Lessons from a minibinder for a Flavobacteriaceae lipoprotein

The surface this binder covers combines a tryptophan-bearing loop with a short stretch of helix and a neighbouring strand. It belongs to a putative lipoprotein from Flavobacteriaceae, and the sequence may represent just one domain. All structures and binding effects here are computed predictions, not experimental findings.

The target sequence is: MKKYLLLFLVISFLTSCGSDNLSNSKAEDIVTDCLAANPEQRTARFRIGKATFTKQDYDQELLQKYLKLADEDYLEMELVREITKGWQKGSKEYAIKLTEKSLEFMEEVPEKEGNATAKTFQYEVGEVLEVHETPATNTAEVKVNFKAVDITPFAIFSKKDPTEFWVKKLQFSKTSNGWKYCDNF

The starting 64-residue minibinder is: QSPLLFNEALAEQVRQYQDFLQHLEDRGVDDEEEIQERFREFMRQLGEDFTPEQLAALLAYIQQ

On the target, G86, W87, Q88 and K89 lie in the loop, Y58, D59 and L62 in the helix, and A51, T52 and F53 in the strand. The binder faces them with its first two helices. Each round mutates the baseline, the best design so far, beginning with the starting sequence.

Round 1 tests R27I+E34L, which should bind less avidly than the baseline. Binder R27, in helix 1, hydrogen-bonds to the target's T52 backbone, lies against Y58 and L62, and forms a salt bridge with D59. Binder E34, in helix 2, only grazes Y58. Isoleucine cannot supply those polar bonds, which may matter, but the mutant's placement is too uncertain to tell.

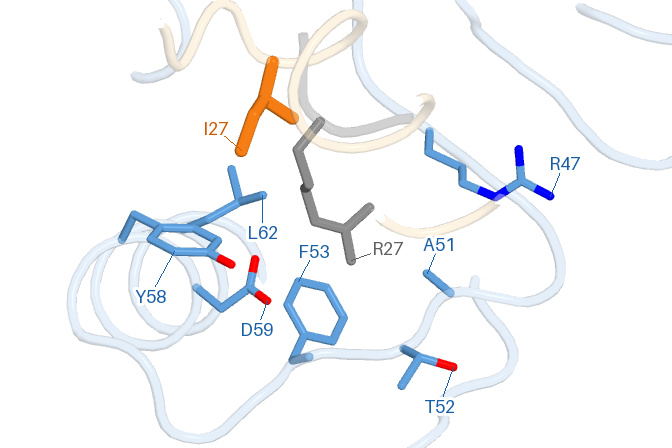
R27I near target T52, Y58, D59 and L62, with the old side chain gray, the new one orange and target residues blue. These views use one predicted model apiece and draw its polar contacts as dashes; some don't hold up in repeat predictions, and the text doesn't count them.

In round 2, with F20L+H23S, the complex is predicted to form less readily. Both helix 1 residues originally touch target W87, and H23 also hydrogen-bonds to D59. No reliable arrangement emerges for the mutant. Serine is plausibly too short to span the two target residues as histidine does.

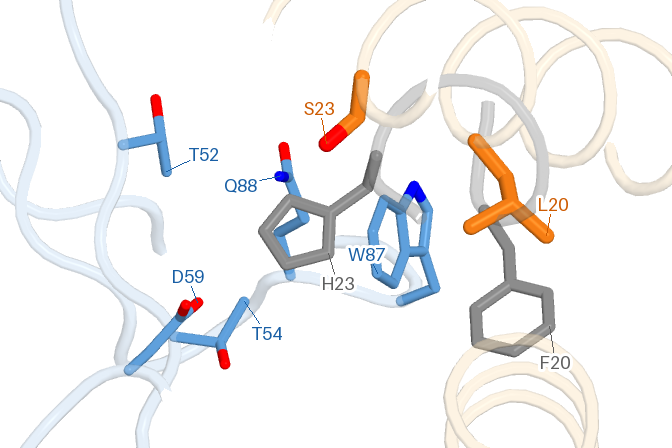
F20L and H23S with target D59, W87 and Q88.

Round 3 brings F20Y+R27E, and predicted binding moves downward. Tyrosine adds a hydroxyl to the ring beside target W87, while glutamate puts a negative charge where arginine pairs with target D59. Repulsion is a reasonable guess, though the model cannot settle on a complex.

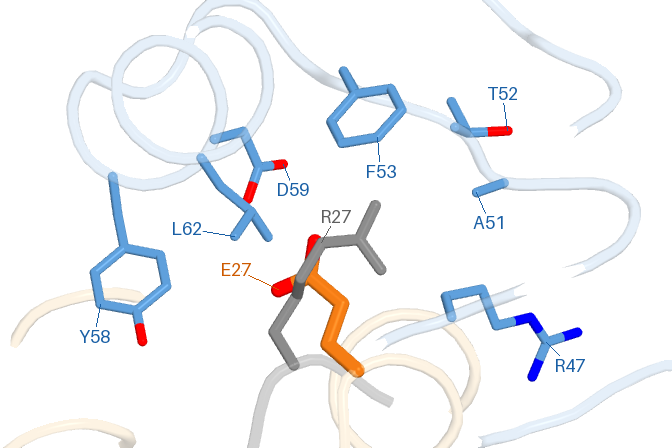
R27E with target T52, Y58, D59 and L62.

According to the model, round 4's E34Y+E41L decreases binding. These helix 2 glutamates brush target Y58 and rest against Q56, respectively. Both replacements are more hydrophobic, but the mutant has no dependable pose, and the old contacts do not explain the loss.

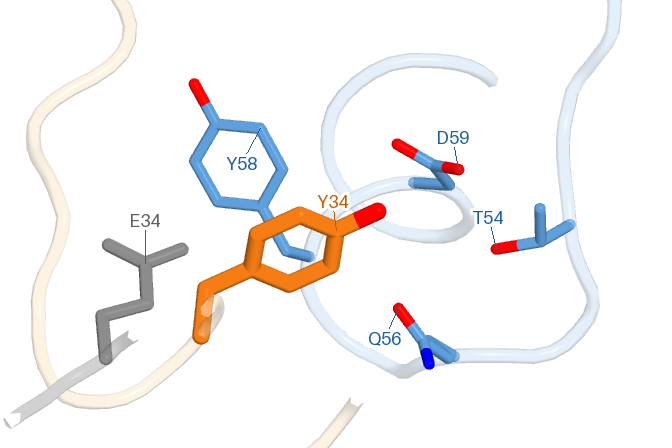
E34Y, laid onto the earlier design's pose, with target Q56, Y58 and D59.

As for F20L+E41S in round 5, the binder is expected to bind worse. Smaller side chains replace those touching target W87 and Q56. Reduced coverage could be responsible, but the docking is uncertain and neither mutation is tested alone.

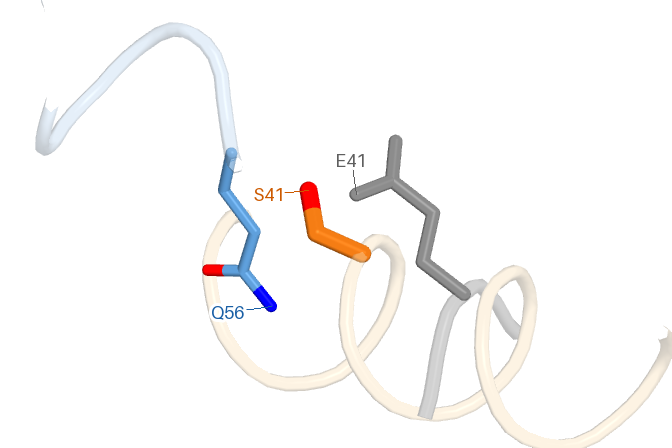
E41S with target Q56.

Round 6's variant, R27Y+R38S, is predicted to bind less tightly than the baseline. Both arginines, one from each helix, lean on target Y58. Tyrosine cannot keep the salt bridge to D59, and serine leaves little at position 38 to reach Y58. With no trustworthy complex, either could be the cause.

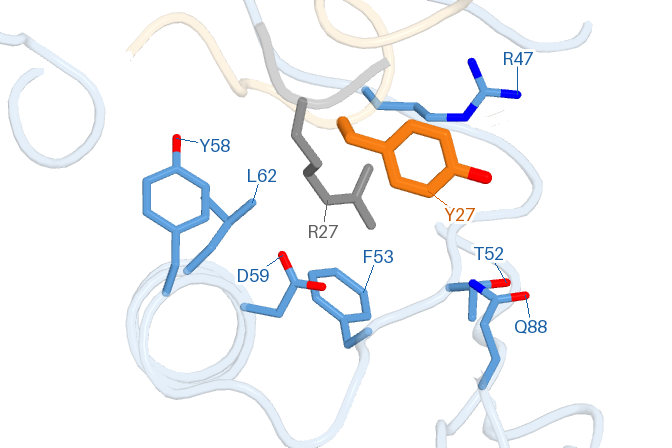
R27Y, laid onto the earlier design's pose, with target T52, Y58, D59 and L62.

The Q16M+F20Q mutant of round 7 should bind less avidly. Binder Q16, in helix 1, touches target G86 and W87 and hydrogen-bonds to the W87 backbone. Methionine has no amide for that bond, and glutamine at 20 puts a polar group beside the tryptophan ring. Where this mutant sits is unresolved.

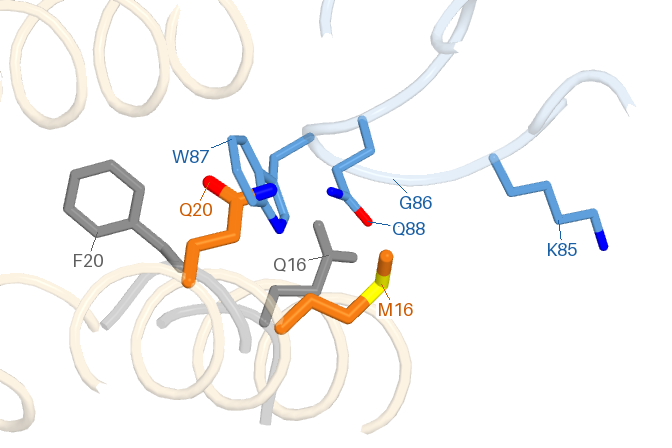
Q16M and F20Q, laid onto the earlier design's pose, with target G86 and W87.

With Q16M+F20M in round 8, the complex is again expected to form less readily, and its geometry is unclear. Keeping position 20 hydrophobic beside target W87 does not rescue the design. That casts suspicion on the shared Q16M, although both rounds also remove the phenylalanine.

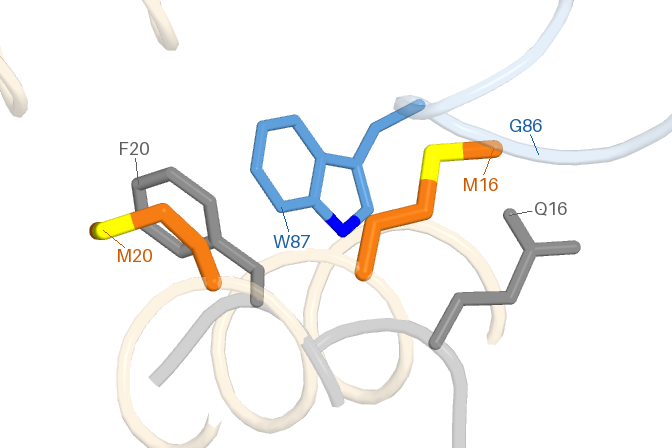
Q16M and F20M with target G86 and W87.

Round 9 introduces R38W+Q45M, and predicted binding moves sharply upward. In helix 2, R38 rests only on target Y58, whereas W38 reaches Q56, Y58, D59 and W87. M45 keeps the glutamine's contact with W87 and adds K89, and binder H23 gains a hydrogen bond to Q88. The broad indole and flexible methionine probably bury more surface between the target's helix and loop, though their shares cannot be separated. This design becomes the baseline.

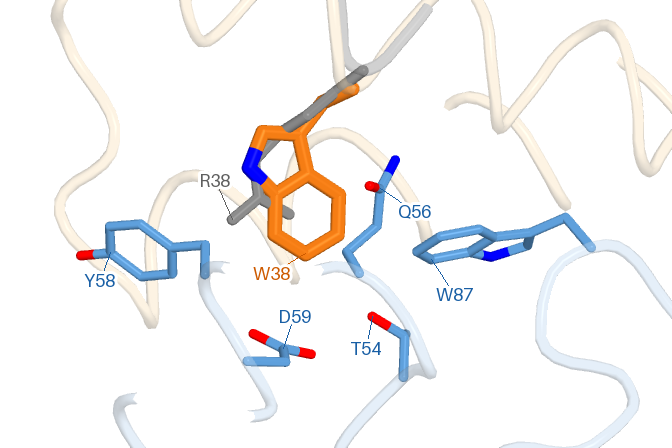
R38W with target Q56, Y58, D59 and W87.

According to the model, F42Y+D49Q in round 10 decreases binding. In helix 2, Y42 touches target W87 as F42 does. Q49 trades the aspartate's salt bridge with K89 for contact with G86 and a hydrogen bond to its backbone. Binder E48 also loses its bridge to K89, and H23 its bond to Q88. Leaving the lysine without either acidic partner may outweigh the new bond.

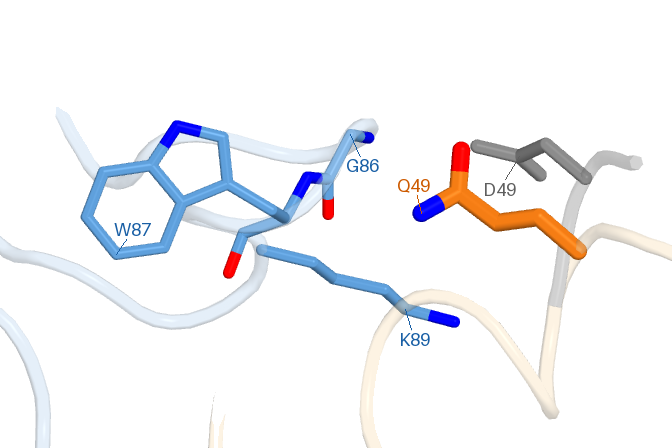
D49Q with target G86, W87 and K89.

As for round 11's R27F+E37D, the binder is predicted to bind better. F27 gives up the arginine's salt bridge with target D59 and hydrogen bond to T52, but spreads over A51, T52, F53, D59 and L62 and keeps a backbone hydrogen bond to Y58. In helix 2, E37 only skims Q56, D37 has no lasting contact, and E34 now settles against Y58. The ring's fit is the likelier explanation, so charge here appears dispensable. The similar tyrosine in round 6 came with serine rather than tryptophan at 38. Both mutations are carried forward.

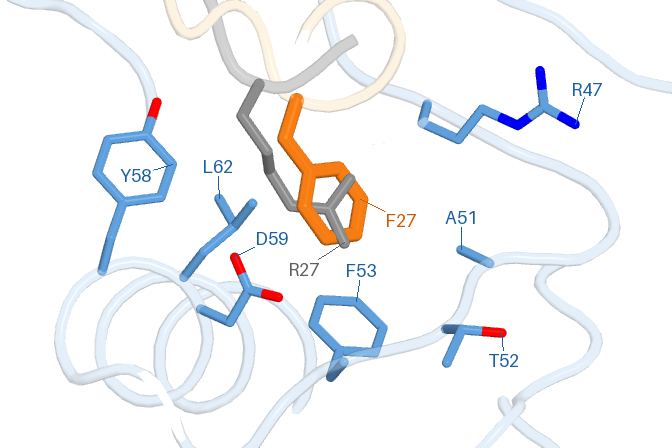
R27F with target A51, T52, F53, D59 and L62.

Round 12's variant, Q16E+E48Y, is predicted to bind far less tightly than the baseline. Glutamate lacks the hydrogen-bond donor that Q16 can offer the target's W87 backbone, and tyrosine at 48, in helix 2, cannot form a salt bridge with K89. Two holds on the same loop may be lost together, but the model gives no credible placement.

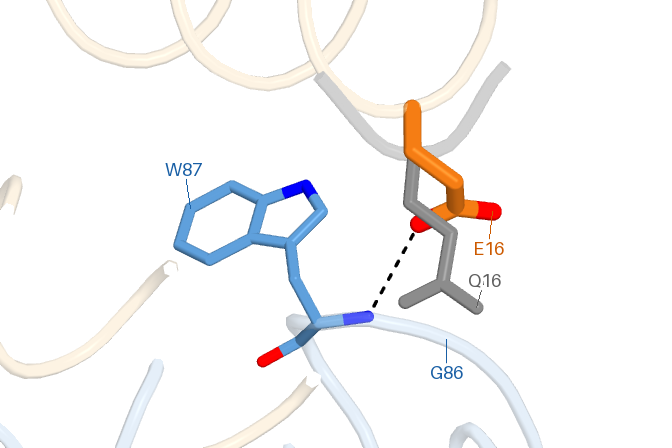
Q16E with target G86 and W87.

The D19S+E48D mutant of round 13 should bind more avidly. In helix 1, D19 by now scarcely reaches target W87, whereas S19 hydrogen-bonds to it. D48 keeps the salt bridge with K89 and also lies against that lysine. Binder M45 gains a backbone hydrogen bond to K89, while D49 loses its bridge. The shorter side chains seem to fit the loop more closely, and one acidic partner for K89 appears sufficient. This is the new baseline.

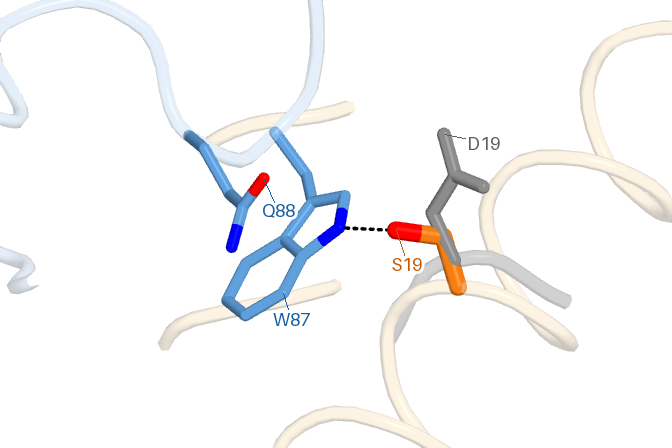
D19S with target W87 and Q88.

In round 14, with V29A+F42H, the complex is predicted to form much less readily. Binder V29, in the loop between the helices, rests on target Y58, and F42 on W87. Alanine is smaller and histidine more polar, so both hydrophobic contacts may suffer, though the mutant's pose is too doubtful to confirm it.

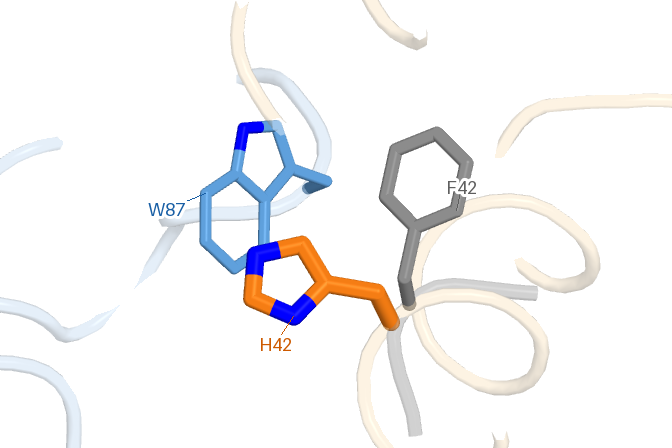
F42H, laid onto the earlier design's pose, with target W87.

Round 15 tests F20L+F27Q, and predicted binding stays about level. L20 still touches target W87. Q27 loses the ring's contacts with R47, A51 and F53, but keeps L62 and hydrogen-bonds to D59 and the T52 backbone. Binder Q16 gains contact with W87 and H23 with T52, while M45 loses its backbone bond to K89. Polar bonds apparently can stand in for the ring, and leucine at 20 is tolerable in this setting. The baseline is retained.

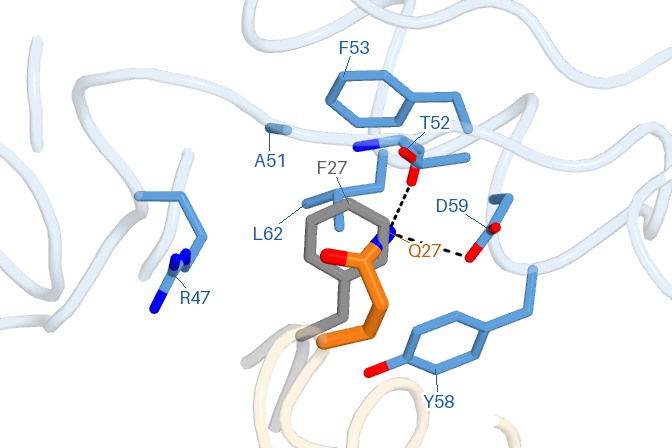
F27Q with target R47, A51, T52, F53, D59 and L62.

According to the model, round 16's Q16T+V29M greatly decreases binding. T16 touches target W87 but loses the glutamine's backbone hydrogen bond and G86 contact, probably for lack of reach. M29 does not hold Y58 as valine does. Binder F27 loses its bond to Y58 and contact with D59, and M45 its bond to K89. A new salt bridge from binder D31 to target K159 evidently does not compensate.

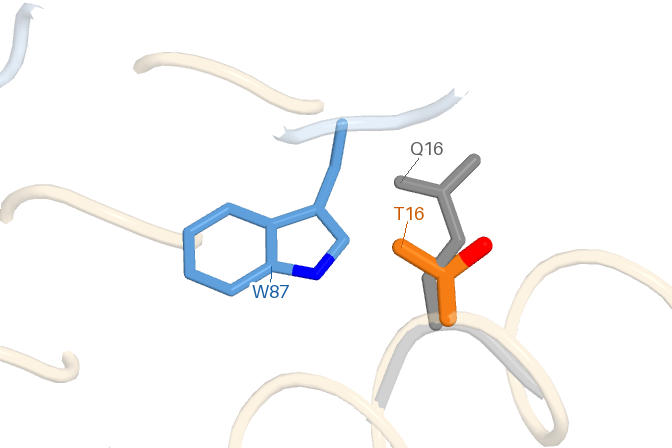
Q16T with target W87, the old binder laid onto the new pose.

The best design overall comes from round 13 and carries D19S+R27F+E37D+R38W+Q45M+E48D. It is predicted to bind far better than the start, with a confidently modelled interface.

Its sequence is: QSPLLFNEALAEQVRQYQSFLQHLEDFGVDDEEEIQDWFREFMRMLGDDFTPEQLAALLAYIQQ

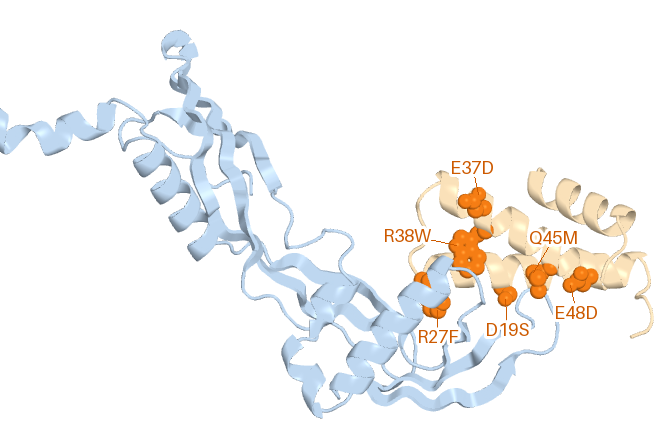
The final complex, with the target pale blue, the binder pale orange and side chains that differ from the start as orange spheres.

The predictions favor surrounding target W87 with hydrophobic binder side chains: phenylalanine or leucine at 20, tryptophan at 38, phenylalanine at 42 and methionine at 45. They favor well-placed hydrogen bonds alongside, from Q16 to the W87 backbone, S19 to W87, and H23 to D59 and Q88. Position 27 suits either a phenylalanine covering the target's strand and helix or a glutamine bonding to both. A compact valine at 29 suits Y58, and acidic residues meet the basic rim, with binder D48 pairing with K89, D26 with R47 and D30 with K159.

The predictions argue against replacing Q16, resizing V29, making position 42 more polar, placing an acid at 27 beside target D59, or leaving K89 without an acidic partner. Because every mutation is tested in a pair, these preferences remain inferences.